Shaping a minibinder for protein MIX23

The target was protein MIX23 from Eumalacostraca, possibly a single domain of it: MSTEDKPQISCDDIGLLLKEMRAIDDKIIYQLNLATPTASFRKEEDPTENCKELFSHLEKTYKDRSTLITNCLDEFRSNVRGLAEKFSTNKDDYILHRKLRSEQSKVRELQSELTIEEIIRQRSLKAFEEKCKLFFKPSVK

The starting design was a minibinder of 65 residues: SSVEEIFIIILKIFEKNSGFPKAVKAFKKILKKRGVSKREYKILYILFKFSYRDYKFFKKFFKKN

The site was mostly helical. The binder's third helix lay along hydrophobic target residues, including Leu17, Met21, Ile24, Leu32 and Leu54, with charged groups such as Asp13, Asp25 and Glu53 among them. Its first helix reached the target's Ile24 and Lys27. Every structure and outcome here was computed, with nothing measured at the bench.

The first candidate combined E4P, Y45N and F50L, and predicted affinity fell. The binder's Glu4 had formed a salt bridge with target Lys27, its Tyr45 had hydrogen-bonded to the backbone of target Asp5, and its Phe50 had rested against target Met21 and Leu68. The candidate could not be placed reliably, so any of these replacements might have been responsible.

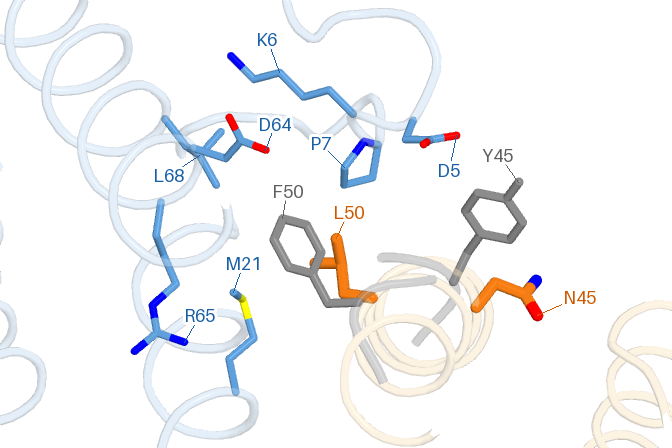
F50L and Y45N near target Asp5, Pro7, Met21 and Leu68, with old side chains gray, new ones orange and target residues blue. Each close-up shows one of several predicted models, with close polar atoms joined by dashes; a bond that most other predictions lack is treated as absent in the text.

With I6R and F57W, predicted affinity was essentially unchanged, and the starting design stayed. Binder Ile6 had made no lasting contact, while binder Phe57 had lain against the target's Glu53, Leu54 and His57. The new pose was too uncertain to show how tryptophan fitted.

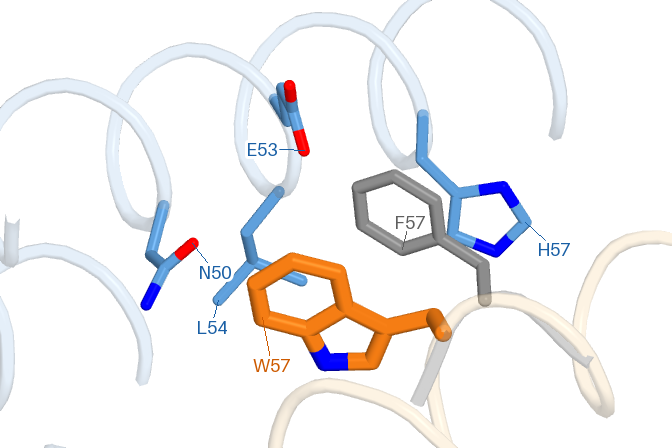
F57W beside target Glu53, Leu54 and His57.

L11F, F50Y and D54N together raised predicted affinity, giving a new best design so far. The binder's Tyr50 kept a ring against target Met21 and added hydrogen bonds to target Asp25 and Arg65. Binder Asn54 preserved a hydrogen bond to target His57 while removing a negative charge near target Asp25. Both plausibly suited this partly polar patch, though neither was tested alone. Binder position 11 had no steady contact before or after.

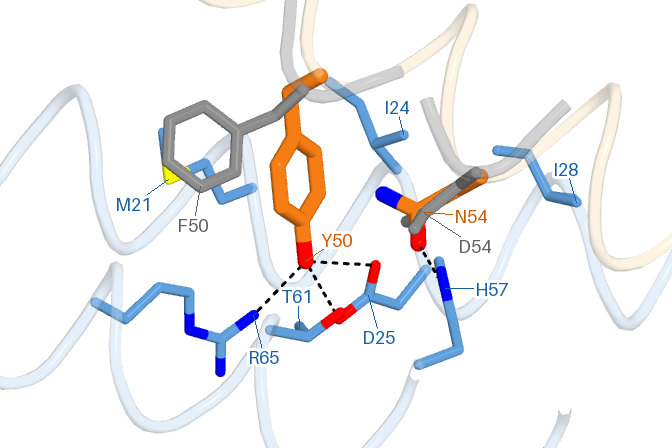
F50Y and D54N among target Met21, Asp25, His57 and Arg65.

Predicted affinity dropped with F57R and F61N. Both binder phenylalanines had touched target Leu54, and the one at 61 also met target Phe41. No dependable pose emerged, but polar side chains probably covered this hydrophobic surface less well.

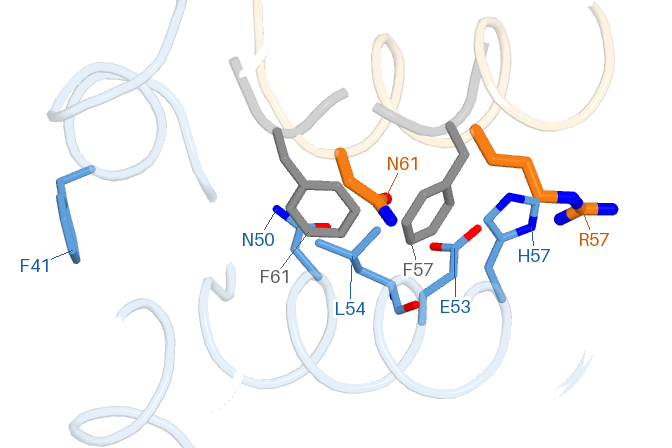
F61N and F57R near target Phe41, Glu53, Leu54 and His57.

The combination of F11Y, N54S and K64R left predicted affinity about level and was not kept. Binder Ser54 gave up the hydrogen bond to target His57 and touched target Ile28, while binder positions 11 and 64 had little or no contact. That hydrogen bond therefore seemed dispensable at this stage.

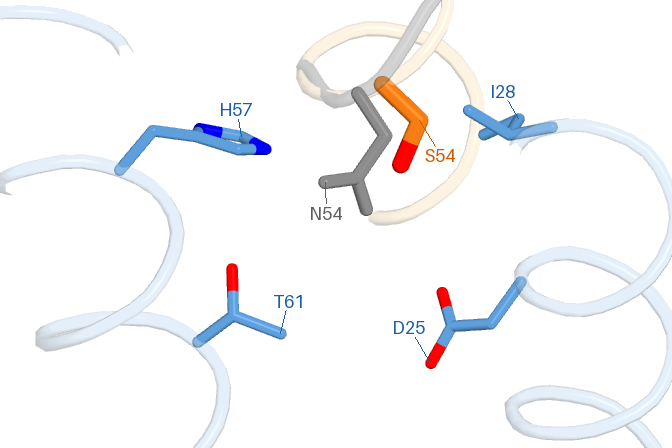
N54S near target Ile28 and His57.

Y50L, F57Y and F62N lowered predicted affinity. Leucine could not supply the hydrogen bonds that binder Tyr50 had made to target Asp25 and Arg65, and binder Asn62 replaced a ring that had leaned on target Leu32. With the pose unresolved, these remained only possible causes.

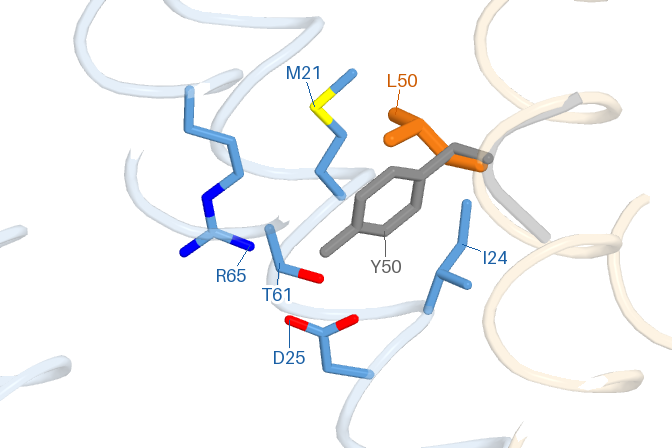
Y50L, overlaid on the earlier design's pose, near target Met21, Asp25 and Arg65.

Next came F7I and F58Y, and predicted affinity rose sharply, making this the best design so far. The binder shifted on the site. Its residue 7 moved from target Lys27 to Ile24, and its Tyr58 kept target Ile28 while exchanging Leu32 for Leu34 and His57. Binder Phe11 now reached the target's Lys27 and Ile28. The new hydroxyl showed no hydrogen bond, so the gain may have come from better packing across both helices.

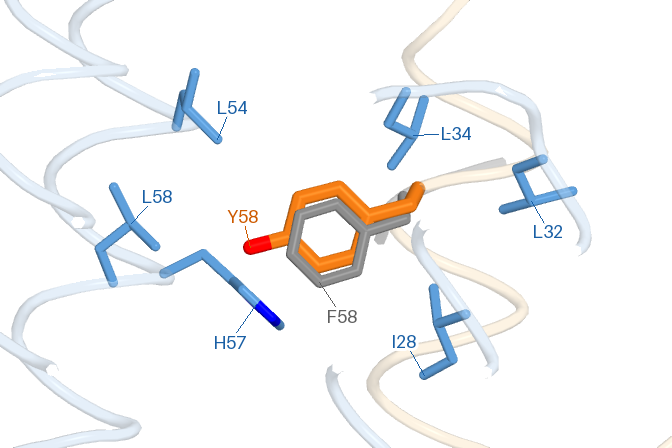
F58Y among target Ile28, Leu32, Leu34 and His57.

When R53P and F61I were introduced, predicted affinity declined. Binder Arg53 had touched target His57 and hydrogen-bonded to target Thr61; proline did neither, and it also tends to disrupt helices. Binder Ile61 kept a backbone hydrogen bond with target Arg42 but touched fewer residues than phenylalanine. This pair could not separate the two effects.

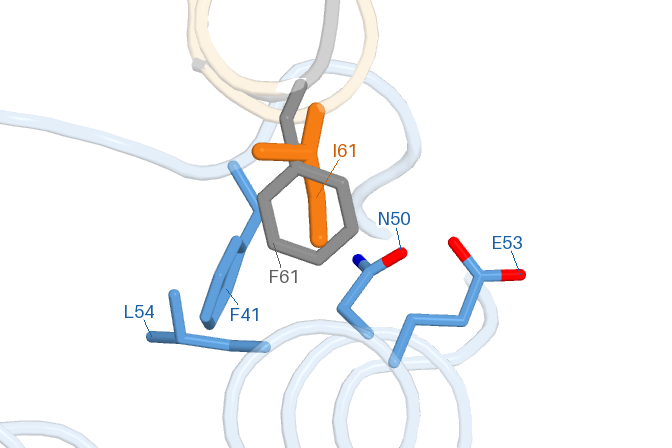
F61I near target Phe41, Asn50, Glu53 and Leu54.

I46R with L47A brought a steep fall in predicted affinity. Binder Leu47 had nestled against the target's Leu17, Glu20, Met21 and Ile24, a patch that alanine only grazed. Binder Arg46 still reached target Ile9 and Leu17, but put a charge against hydrophobic side chains. Lost packing and a poorly placed charge could both have contributed.

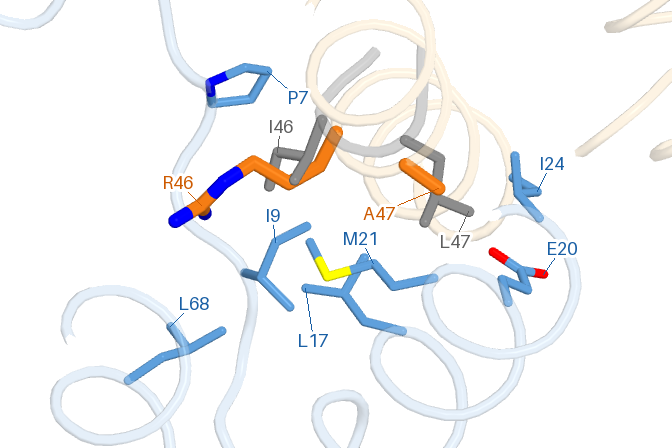
I46R and L47A facing target Ile9, Leu17, Met21 and Ile24.

Predicted affinity rose with S51A and K63G, and both passed into the best design so far. Binder Ala51 touched target Ile24 as serine had, and alanine is less polar and favors a helix. In the binder's tail, Gly63 gave up lysine's salt bridge to target Glu44 and its backbone hydrogen bond with target Ser40. The contacts alone did not explain the gain.

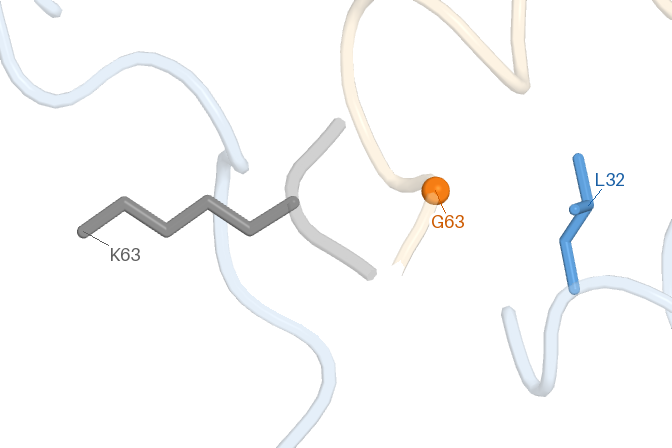
K63G near target Leu32, with the old binder overlaid on the new pose.

A candidate carrying L47Y and F62L lost a great deal of predicted affinity. Binder Phe62 had been lying against target Leu34, Ser40 and Phe41. Tyrosine may have been too bulky for the spot binder Leu47 filled beside target Leu17 and Met21, though no trustworthy pose was available to check.

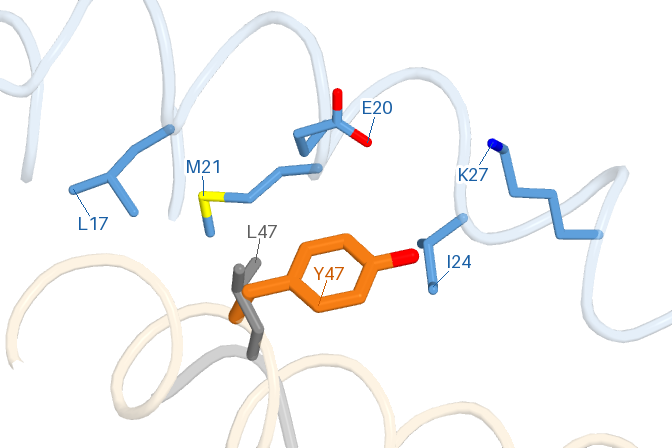
L47Y near target Leu17, Glu20, Met21 and Ile24.

V3Q and L47F also sent predicted affinity far down. Binder Phe47 kept three of leucine's partners but lost target Leu17, and binder Gln3 left target Glu20 and merely brushed target Leu16. Alanine, tyrosine and phenylalanine at 47 had all accompanied large losses, suggesting a preference for leucine's size and shape, although each came with another replacement.

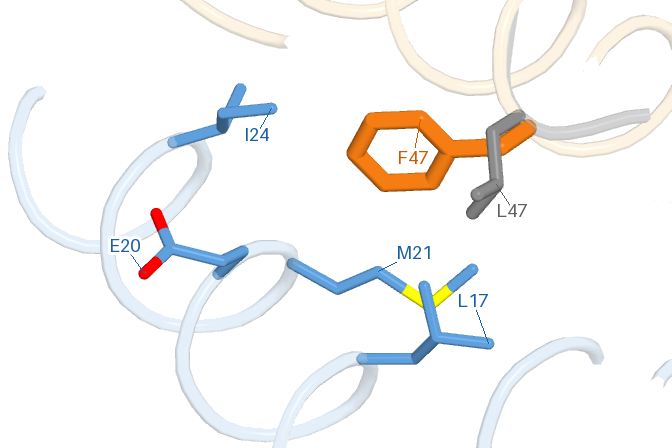
L47F near target Leu17, Met21 and Ile24, with the old binder overlaid on the new pose.

For Y50F, A51I and Y58T, the fall in predicted affinity was large. Without its hydroxyl, binder residue 50 lost the hydrogen bonds to target Asp25 and Arg65. Binder Ile51 scarcely met target Ile24, and binder Thr58 retained just a faint contact with target Ile28. The pose moved and the first helix lost packing on target Ile24, so the damage seemed to be widespread.

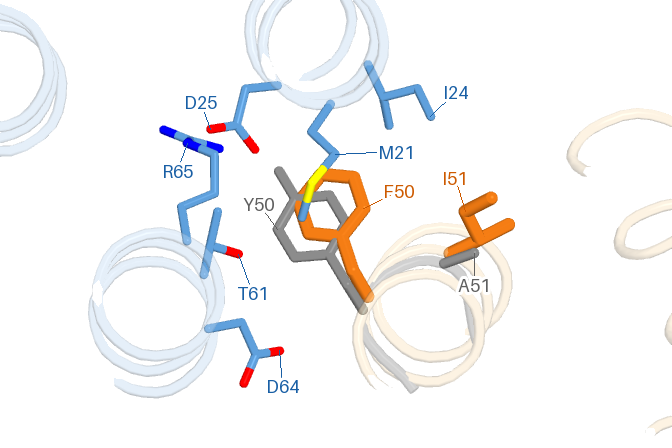
Y50F and A51I near target Ile24, Asp25 and Arg65, with the old binder overlaid on the new pose.

Y50F, Y55K and Y58S cut predicted affinity heavily. The same hydrogen bonds vanished, and binder Lys55 let go of target Ile28 and Leu32. Binder Ser58 found a hydrogen bond to target Gln31, apparently poor compensation for a ring's broad packing. Again the binder shifted.

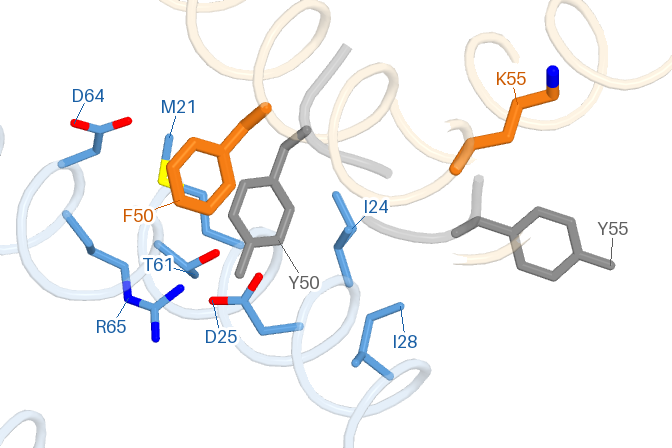
Y50F and Y55K near target Met21, Asp25, Ile28 and Arg65.

With V3I, I10M and F61I, predicted affinity climbed, and the candidate became the best design so far. Binder Ile3 stayed against target Glu20, and binder Met10 had no steady contact. Binder Ile61 held the target's Phe41, Asn50 and Arg42 but released Glu53. These modest changes offered no clear cause. They did show that Ile61 could be tolerated, hinting that proline had been the trouble in the earlier pair.

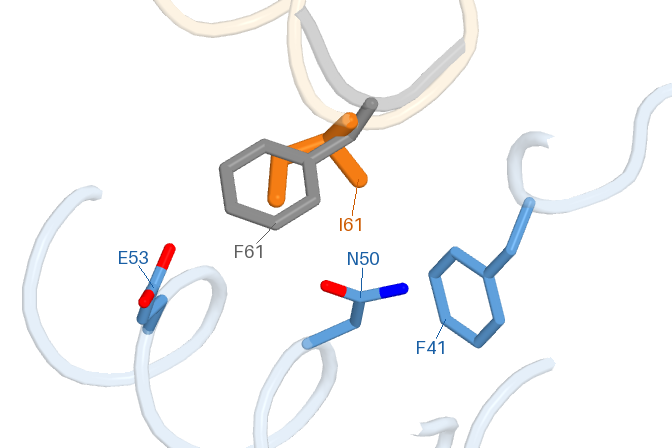
F61I beside target Phe41, Asn50 and Glu53.

F11Y and I61R reduced predicted affinity. Binder Tyr11 slid from target Lys27 and Ile28 to Gln31. Binder Arg61 gained a salt bridge with target Glu53, but binder Lys60 lost its own, and the packing of residue 61 on target Phe41 disappeared. In effect, hydrophobic contact seemed to have been traded for no extra charge pairing.

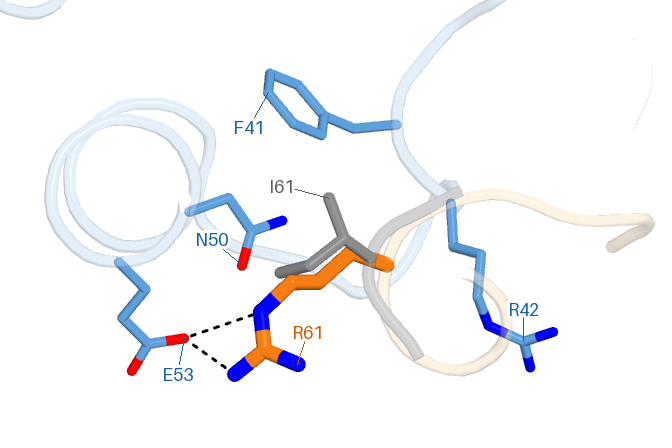
I61R near target Phe41, Arg42 and Glu53.

Predicted affinity plunged with F11L and I46V. Binder Leu11 no longer held target Lys27 or Ile28, and binder Val46 kept target Leu17 but lost Ile9. The pose shifted too. Both replacements were hydrophobic but smaller, which suggested that reach mattered as well as chemistry.

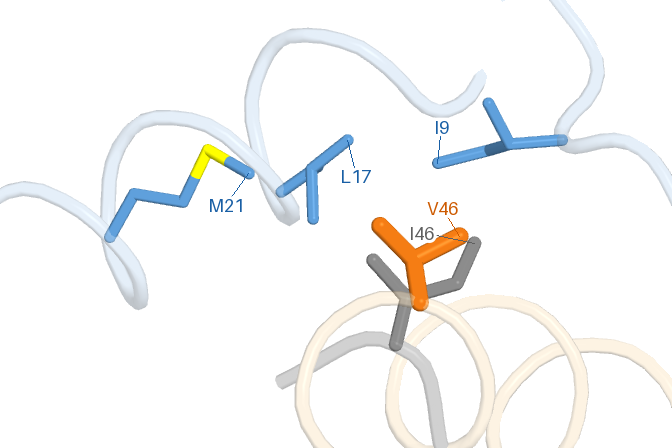
I46V near target Ile9, Leu17 and Met21.

The pair F11I and F57N produced a large drop in predicted affinity. Binder Ile11 retained target Lys27 and Ile28 and added Gln31. Binder Asn57 hydrogen-bonded to target His57 but no longer covered target Glu53 and Leu54. The contacts pointed more toward the missing ring at 57, without isolating it.

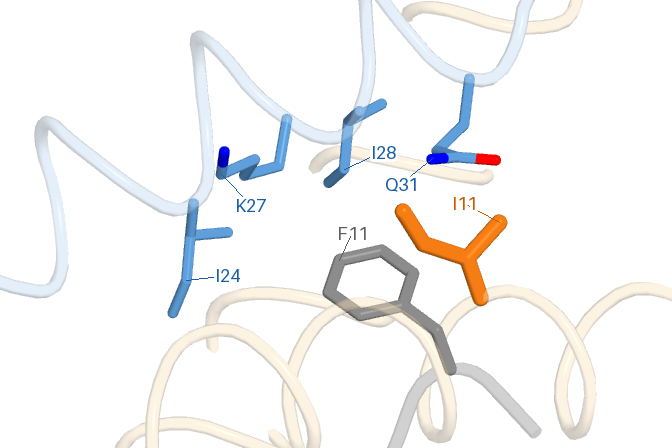
F11I beside target Lys27, Ile28 and Gln31.

I46V and N54F pushed predicted affinity down steeply. Binder Val46 again missed target Ile9. Binder Phe54 swapped the hydrogen bond to target His57 for packing on that residue and target Ile28, while binder Tyr55 lost target Ile28 and Leu32. Since serine had been tolerated at 54, crowding by the ring seemed likelier to matter than the lost bond.

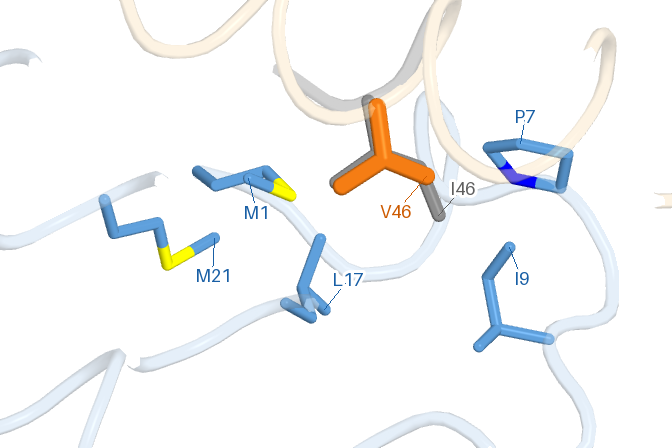
I46V near target Pro7, Ile9 and Leu17.

The best design overall came from the candidate with V3I, I10M and F61I, and it also carried F7I, L11F, F50Y, S51A, D54N, F58Y and K63G. Its modelled interface was confident, and its predicted affinity was far above that of the start.

Its sequence was: SSIEEIIIIMFKIFEKNSGFPKAVKAFKKILKKRGVSKREYKILYILFKYAYRNYKFYKKIFGKN

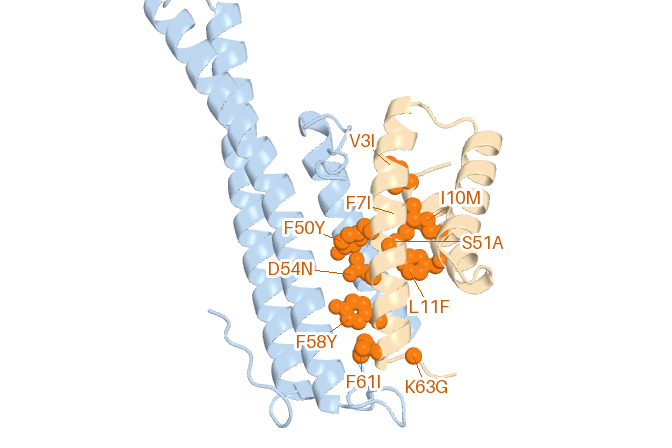
The final complex, with the target pale blue, the binder pale orange and side chains that differ from the start as orange spheres.

What, then, did this target want? With the caution that replacements always came in groups, the predictions favored a closely fitted hydrophobic face on the binder's third helix. Binder Ile46 and Leu47 covered the target's Ile9, Leu17, Met21 and Ile24, and binder Tyr50 combined a ring with a hydroxyl for the target's Asp25 and Arg65. Small side chains suited binder positions 51 and 54, with alanine at one and a polar residue at the other, and Arg53 offered a hydrogen bond to target Thr61.

Farther along, the predictions favored rings at binder positions 55, 57, 58 and 62 over the target's Ile28, Leu32, Leu34 and Leu54, and a hydrophobic residue at 61 beside target Phe41. From the first helix, binder Ile7 and Phe11 added cover on target Ile24 and Ile28. The changes to avoid, by these predictions, were shortening 46, shrinking or enlarging 47, removing the hydroxyl at 50, adding bulk at 54, putting proline in a helix, and giving up hydrophobic packing for an isolated hydrogen bond or salt bridge.